# Side-chain changes in a minibinder against an HMA domain-containing protein

The target is an HMA domain-containing protein from Pseudomonadota.

Target sequence: MVTLNVTGMTCDGCVRSVERIIKAQDPDAQVKVDLGSGRVEANTSAQPAALVEAIEAAGFGATPVA

Starting binder: PSARDIEDAAIDRFLATADVLAKKGAKKKDRRAVLELFNKRMEKAEKVEKEAEKEGIDYDEDPETARAVQKIVDEYASEHAKLVAKILQ

In silico complex, binder last:
């Protein structure tokens, strides 16, 4: 389980974009996004640092929680 | 194509371009500006879809909603191309 705080998400299109970014790293990932809080939870084997790098490449901000 | 299909194409364009910008070393502020343009246009499309739902319309099956979303995405595509060209010049 990886938990991230993501900034820059304002609508459902951003949620779907972040989900796609994570699924590109791990196609089997199960992703839950809370748009209001910016909290993203992923059941994935992908490394948190790899997810942060990919999310930030798209212009979002991302910080691991833990 | 449905409103969702049209939006998915816009997401694909955004993500593909974001990857190119990152690989070319675009600054964080420039990548964020591209995201903010995407956000603005997707929010506009979301408002169109919410208005349809308010009237009991399934926007994924409504051609008028799809046309309205297509217009928004077409305008986004034009603005997006100009912004990316400016960043990469």
């Amino acid at each position: 389980m990886v938990t991230l705080n993501v900034t820059g998400m304002t609508c459902d299109g951003c949620v779907r974009s972040v989900e796609r970014i994570i699924k590109a790293q791990d196609p089997d990932a199960q992703v839950k996004v809370d748009l209001g809080s910016g909290r993203v939870e992923a059941n994935t084997s992908a490394q948190p640092a790899a997810l942060v790098e990919a999310i930030e490449a798209a212009g979002f901000g991302a910080t691991p929680v833990a | 194509p449905s409103a969702r299909d049209i939006e998915d194409a816009a997401i694909d364009r955004f993500l593909a371009t974001a990857d190119v910008l990152a690989k070319k070393g675009a600054k964080k502020k420039d990548r964020r500006a591209v995201l903010e343009l995407f956000n603005k246009r997707m929010e506009k499309a979301e408002k169109v879809e919410k208005e349809a739902e308010k009237e009991g319309i399934d926007y994924d099956e409504d051609p008028e909603t799809a046309r309205a979303v297509q217009k928004i995405v077409d305008e986004y595509a034009s603005e997006h191309a100009k912004l990316v060209a400016k960043i990469l010049q």

All structures here, and every verdict on whether binding rises, falls or holds, are computed rather than measured.

Round 1. The binder changes from K to R at position 86, a helix 3 site with no lasting target contact. Computed binding stays about level, and K86 is kept. The arginine makes no lasting contact either, and binder F38 leaves target G13 at no apparent cost.

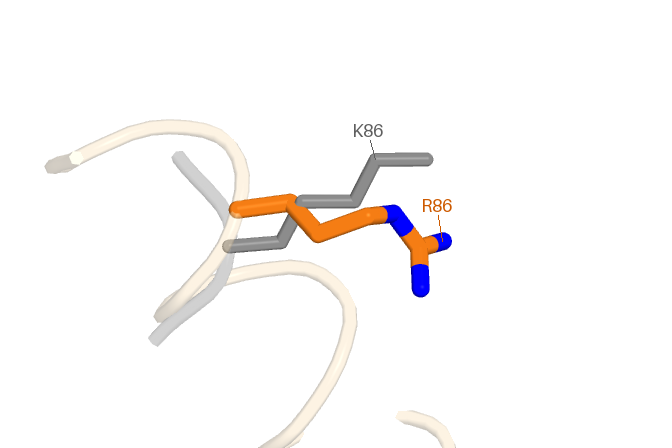
K to R at position 86, with the old side chain gray and the new orange; target residues, blue in other close-ups, are too distant to appear. Each close-up shows one of several predicted models, with close polar atoms joined by dashes; the text follows the consensus of the predictions, so the two can differ.

Round 2. R to P at position 32 replaces a helix 2 arginine that hydrogen-bonds to the backbone of target G59. The calculation disfavors the change. Proline only grazes G59, binder R31 loses its hydrogen bonds to the backbone of target E56 and A57, and binder A22 leaves A57. Proline cannot donate a hydrogen bond and may also distort the helix.

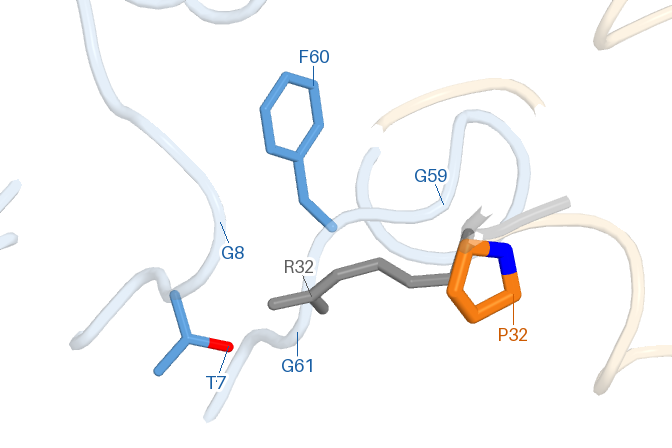
R to P at position 32, beside target T7, G8, G59, F60 and G61.

Round 3. L to I at position 35 alters a helix 2 residue resting against target G8, G59 and F60. Computed binding drops sharply. Isoleucine reaches only G59, and binder R31 and R32 each lose a hydrogen bond to the target backbone. Both side chains are hydrophobic and equal in size, so branching close to the backbone probably spoils the fit.

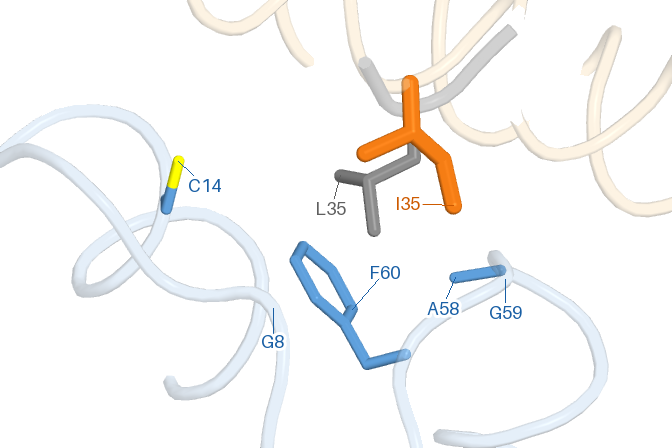
L to I at position 35, with target G8, G59 and F60.

Round 4. F to I at position 14 removes a helix 1 ring that lies against target A58. Computed binding goes down. Isoleucine finds no steady partner, and binder R32, L35 and F38 each lose a contact. The larger ring may help seat both helices on the target.

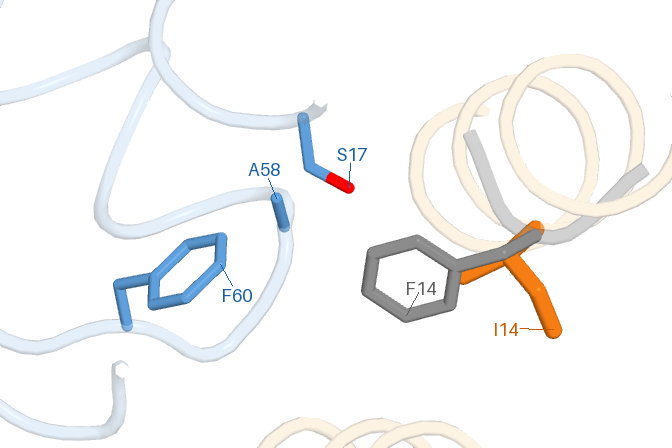
F to I at position 14, near target S17, A58 and F60.

Round 5. A to F at position 18 enlarges a helix 1 residue that also touches target A58. This is disfavored by the calculation. The ring touches both A57 and A58 of the target, but binder A22 leaves A57 and binder R31 loses its bond to target E56. The bulk probably props the neighboring surfaces apart.

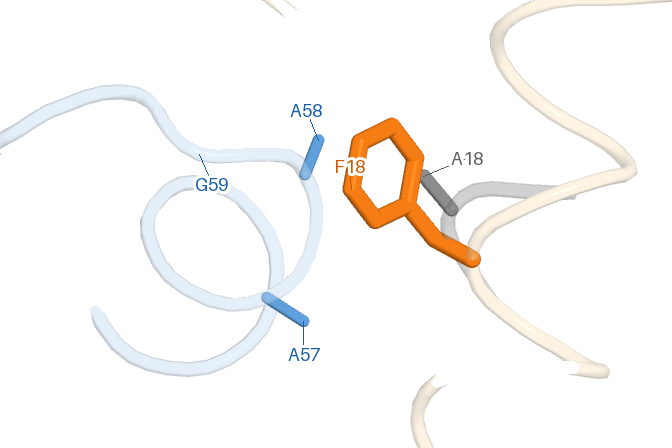
A to F at position 18, facing target A57, A58 and G59.

Round 6. D to E at position 8 lengthens a helix 1 acid that forms salt bridges with target R16 and R20. The calculation sees little difference, so D8 stays. Glutamate keeps both bridges, though it no longer packs against R20. The flexible arginines can presumably accommodate either length.

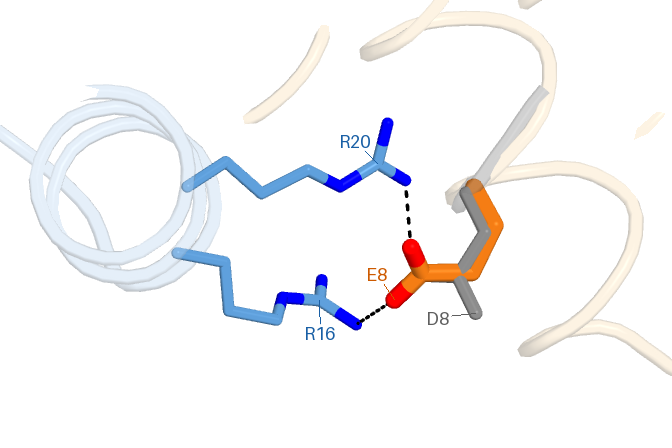
D to E at position 8, with target R16 and R20.

Round 7. L to A at position 35 trims the side chain spanning target G8, G59 and F60. Computed binding falls. Alanine touches only G59, and binder R32 loses its bond to that residue, although binder F14 gains contact with target F60. Alanine seems too short to fill the space that leucine occupies.

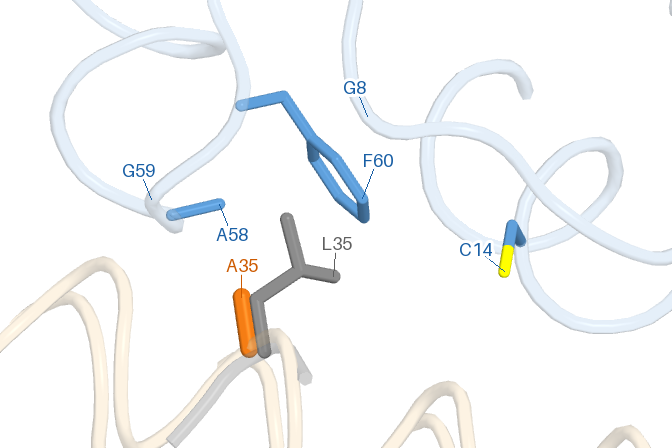
L to A at position 35, beside target G8, G59 and F60.

Round 8. N to Y at position 39 replaces a helix 2 amide that hydrogen-bonds to the backbone of target G8 and touches target T10 and C14. The change is disfavored by the calculation. Tyrosine contacts target C11, G13, C14 and F60 and bonds to S17, but gives up the G8 bond. The broader contact apparently cannot replace that well-placed anchor.

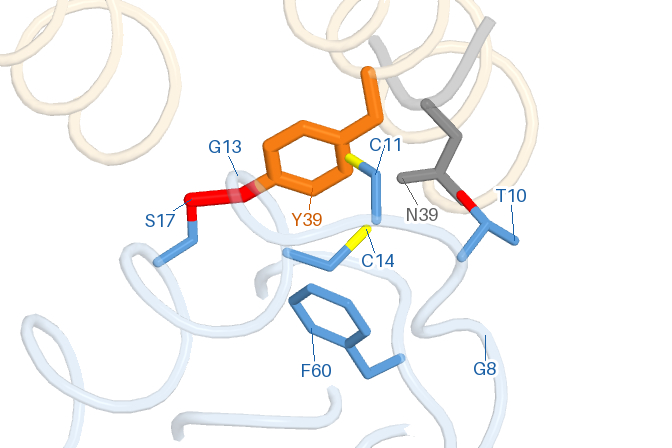
N to Y at position 39, among target G8, T10, C11, G13, C14, S17 and F60.

Round 9. E to V at position 7 removes a helix 1 salt bridge to target R16. Computed binding is essentially unchanged, and E7 remains. Valine hardly reaches R16, while new contacts appear elsewhere, including a bond from binder E46 to the backbone of target D12. Either the bridge contributes little or these gains offset its loss.

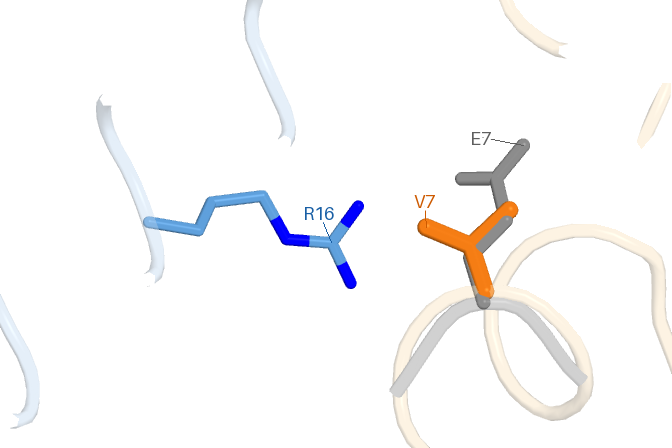
E to V at position 7, next to target R16.

Round 10. A to I at position 18 puts a branched side chain where alanine meets target A58. Computed binding declines. Isoleucine keeps that contact, but binder A22 leaves target A57, and binder R31 and R32 lose their bonds to target E56 and G59. As with phenylalanine, crowding is the likely cause.

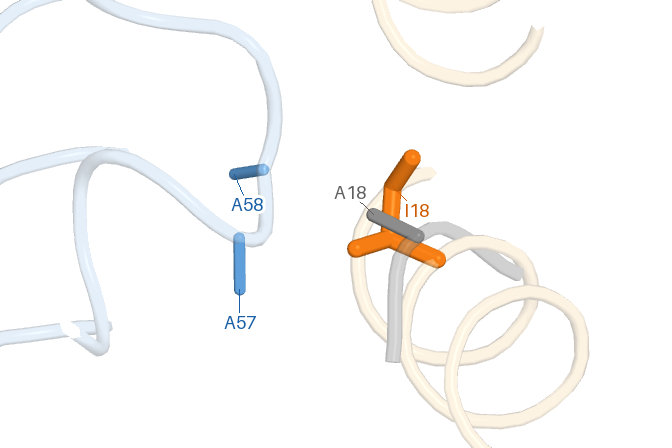
A to I at position 18, with target A57 and A58.

Round 11. E to R at position 46 reverses the charge of a helix 2 residue that skims target C11 and D12. The calculation disfavors it. Arginine only brushes that aspartate, forming no salt bridge, and binder E43 loses contact with target C11. These small differences do not clearly explain the result.

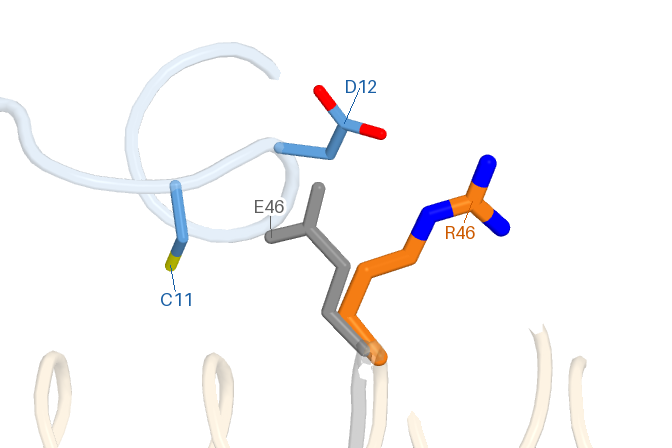
E to R at position 46, near target C11 and D12.

Round 12. R to K at position 4 alters a helix 1 residue that lies against target R16 despite their shared positive charge. Computed binding holds steady, and the starting binder is still the best design so far. Lysine stays near R16 without packing against it, suggesting that this packing matters little.

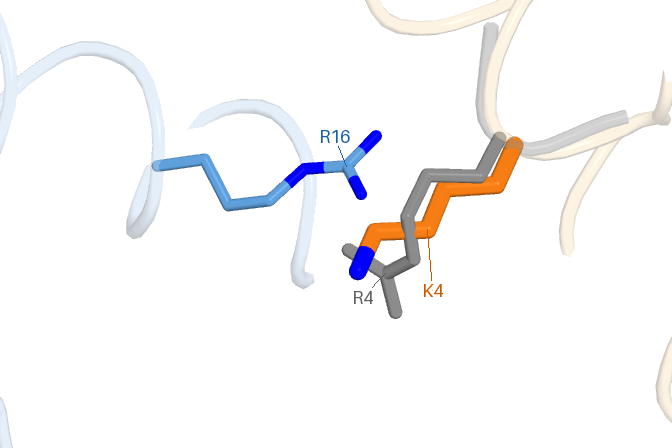
R to K at position 4, beside target R16.

Round 13. I to R at position 11 replaces a hydrophobic helix 1 residue lying across target R16, S17 and R20. Computed binding goes up, and the change is carried forward. Arginine retains that packing and adds hydrogen bonds to target S17 and the backbone of G13. Binder R32 also gains a bond to target T7, and binder E46 to the G13 backbone, while a few other contacts lapse. A long stem with a polar tip seems to suit this site despite the positive target R16 nearby.

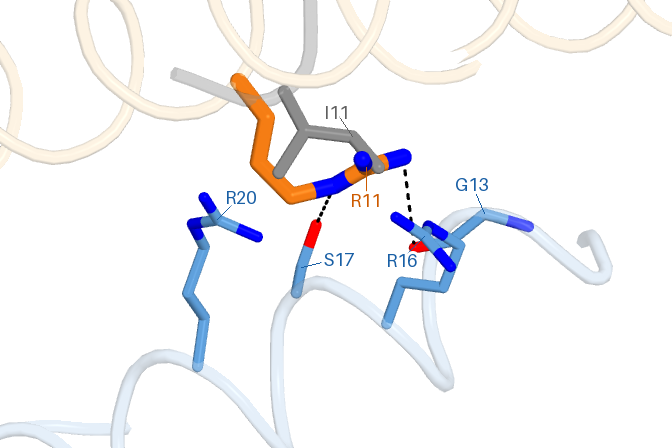
I to R at position 11, with target G13, R16, S17 and R20.

Round 14. S to M at position 2 alters a binder loop residue with no lasting target contact. The calculation favors it, so the best design so far now carries M2 and R11. Methionine has no steady target partner either, and the contacts leave the gain unexplained.

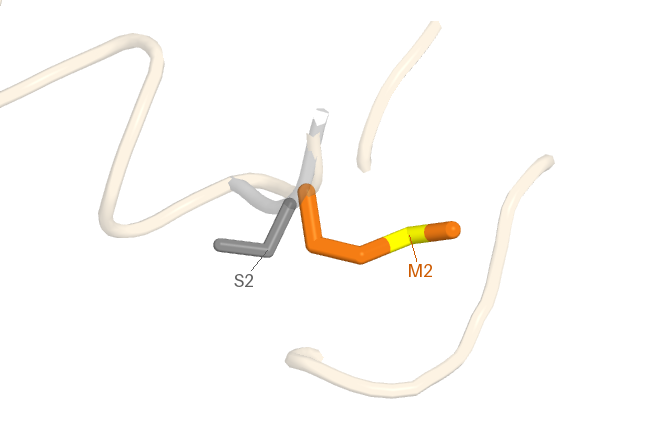
S to M at position 2, with no target residue close enough to draw.

Round 15. L to S at position 35 puts a small polar group where leucine now rests on target G59 and F60. Computed binding falls steeply. Serine scarcely touches target A58 and G59. Despite some gains elsewhere, binder A18, R31 and R32 lose contacts with target A58, A57 and T7, respectively. Serine probably lacks both the reach and the hydrophobic surface needed here.

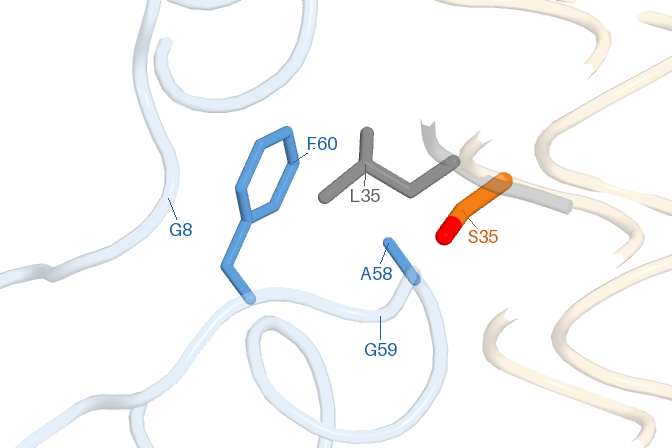
L to S at position 35, facing target G8, A58, G59 and F60.

Round 16. N to D at position 39 puts a charge on a residue that now bonds to target T10 and the G8 backbone and touches C11. This is strongly disfavored by the calculation. Aspartate touches target C11 and C14 but makes neither bond, and binder R32 loses its bond to target T7. Since the shape barely changes, the likely causes are the loss of the amide's hydrogen-bond donor and the cost of burying a charge.

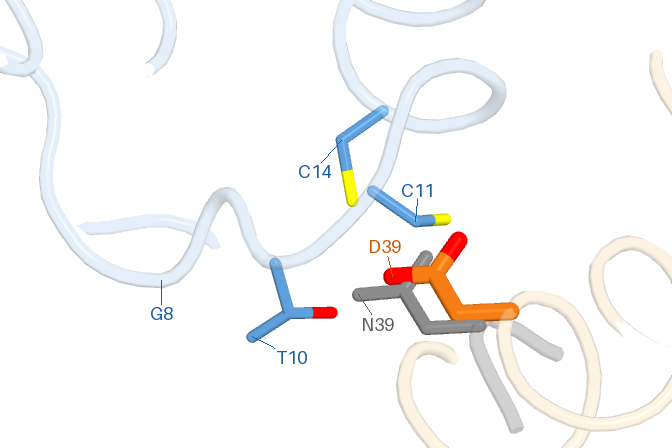
N to D at position 39, with target G8, T10, C11 and C14.

Round 17. R to I at position 11 removes the arginine that lies across target R16, S17 and R20 and bonds to S17. Computed binding goes down, so R11 stays. Isoleucine preserves the packing but not the bond, and the bonds from binder R32 to target T7 and binder N39 to target T10 also disappear. This supports a role for the polar tip, now with binder M2 present.

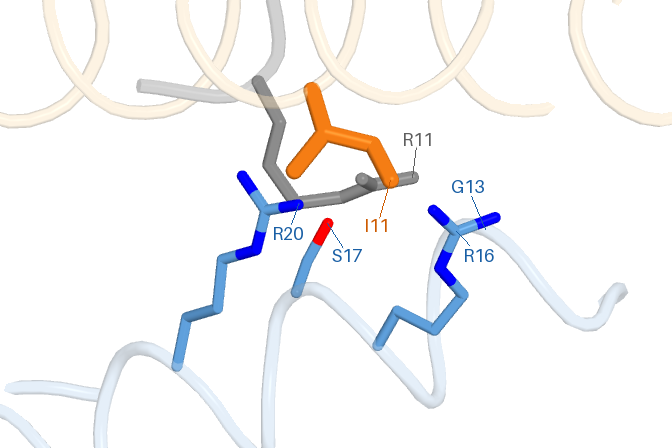
R to I at position 11, beside target G13, R16, S17 and R20.

Round 18. A to M at position 18 places a long, flexible side chain where alanine touches target A58. The calculation disfavors the change. Methionine keeps that contact while binder F14 loses it, although binder R31 regains its bond to target A57. Even flexible bulk appears to displace a neighbor.

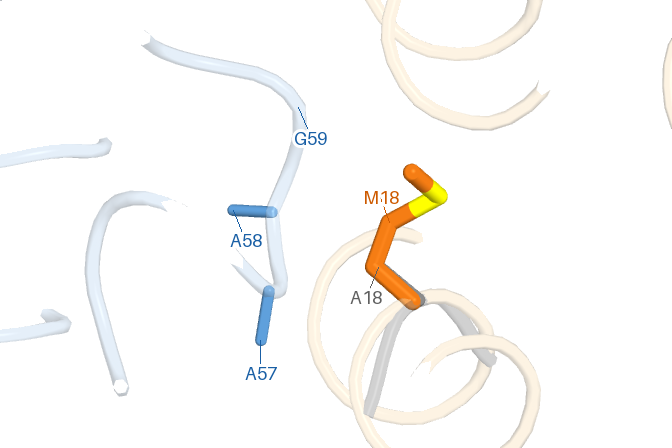
A to M at position 18, near target A57, A58 and G59.

The best design overall combines I to R at position 11 with S to M at position 2, and its predicted binding is far better than that of the starting binder.

Final binder: PMARDIEDAARDRFLATADVLAKKGAKKKDRRAVLELFNKRMEKAEKVEKEAEKEGIDYDEDPETARAVQKIVDEYASEHAKLVAKILQ

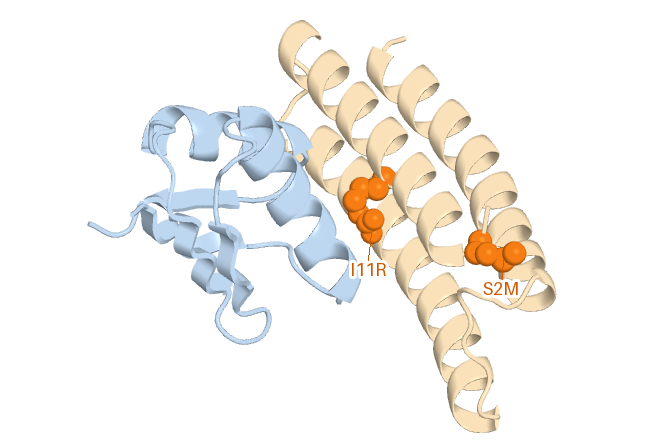
The final complex, with the target pale blue, the binder pale orange, and binder side chains M2 and R11 as orange spheres.

Against the target helix bearing R16, S17 and R20, the predictions favor arginine at binder position 11, which both packs and hydrogen-bonds. Binder D12 forms a salt bridge with target R20, and binder L15 touches target R20 and I21, though neither position is varied. Binder positions 4, 7 and 8 tolerate the changes tried, and methionine is favored at position 2 for no visible reason.

Against target A57 to F60, the predictions favor a close fit from the binder: phenylalanine at 14, a small alanine at 18 and leucine at 35. Around this patch, the modelled hydrogen bonds run from binder R31 and R32 to the target backbone, and from the neutral amide of binder N39 to target G8 and T10. The predictions argue against isoleucine at 14, bulk at 18, proline at 32, shorter or β-branched residues at 35, an acid or large ring at 39, and arginine at 46.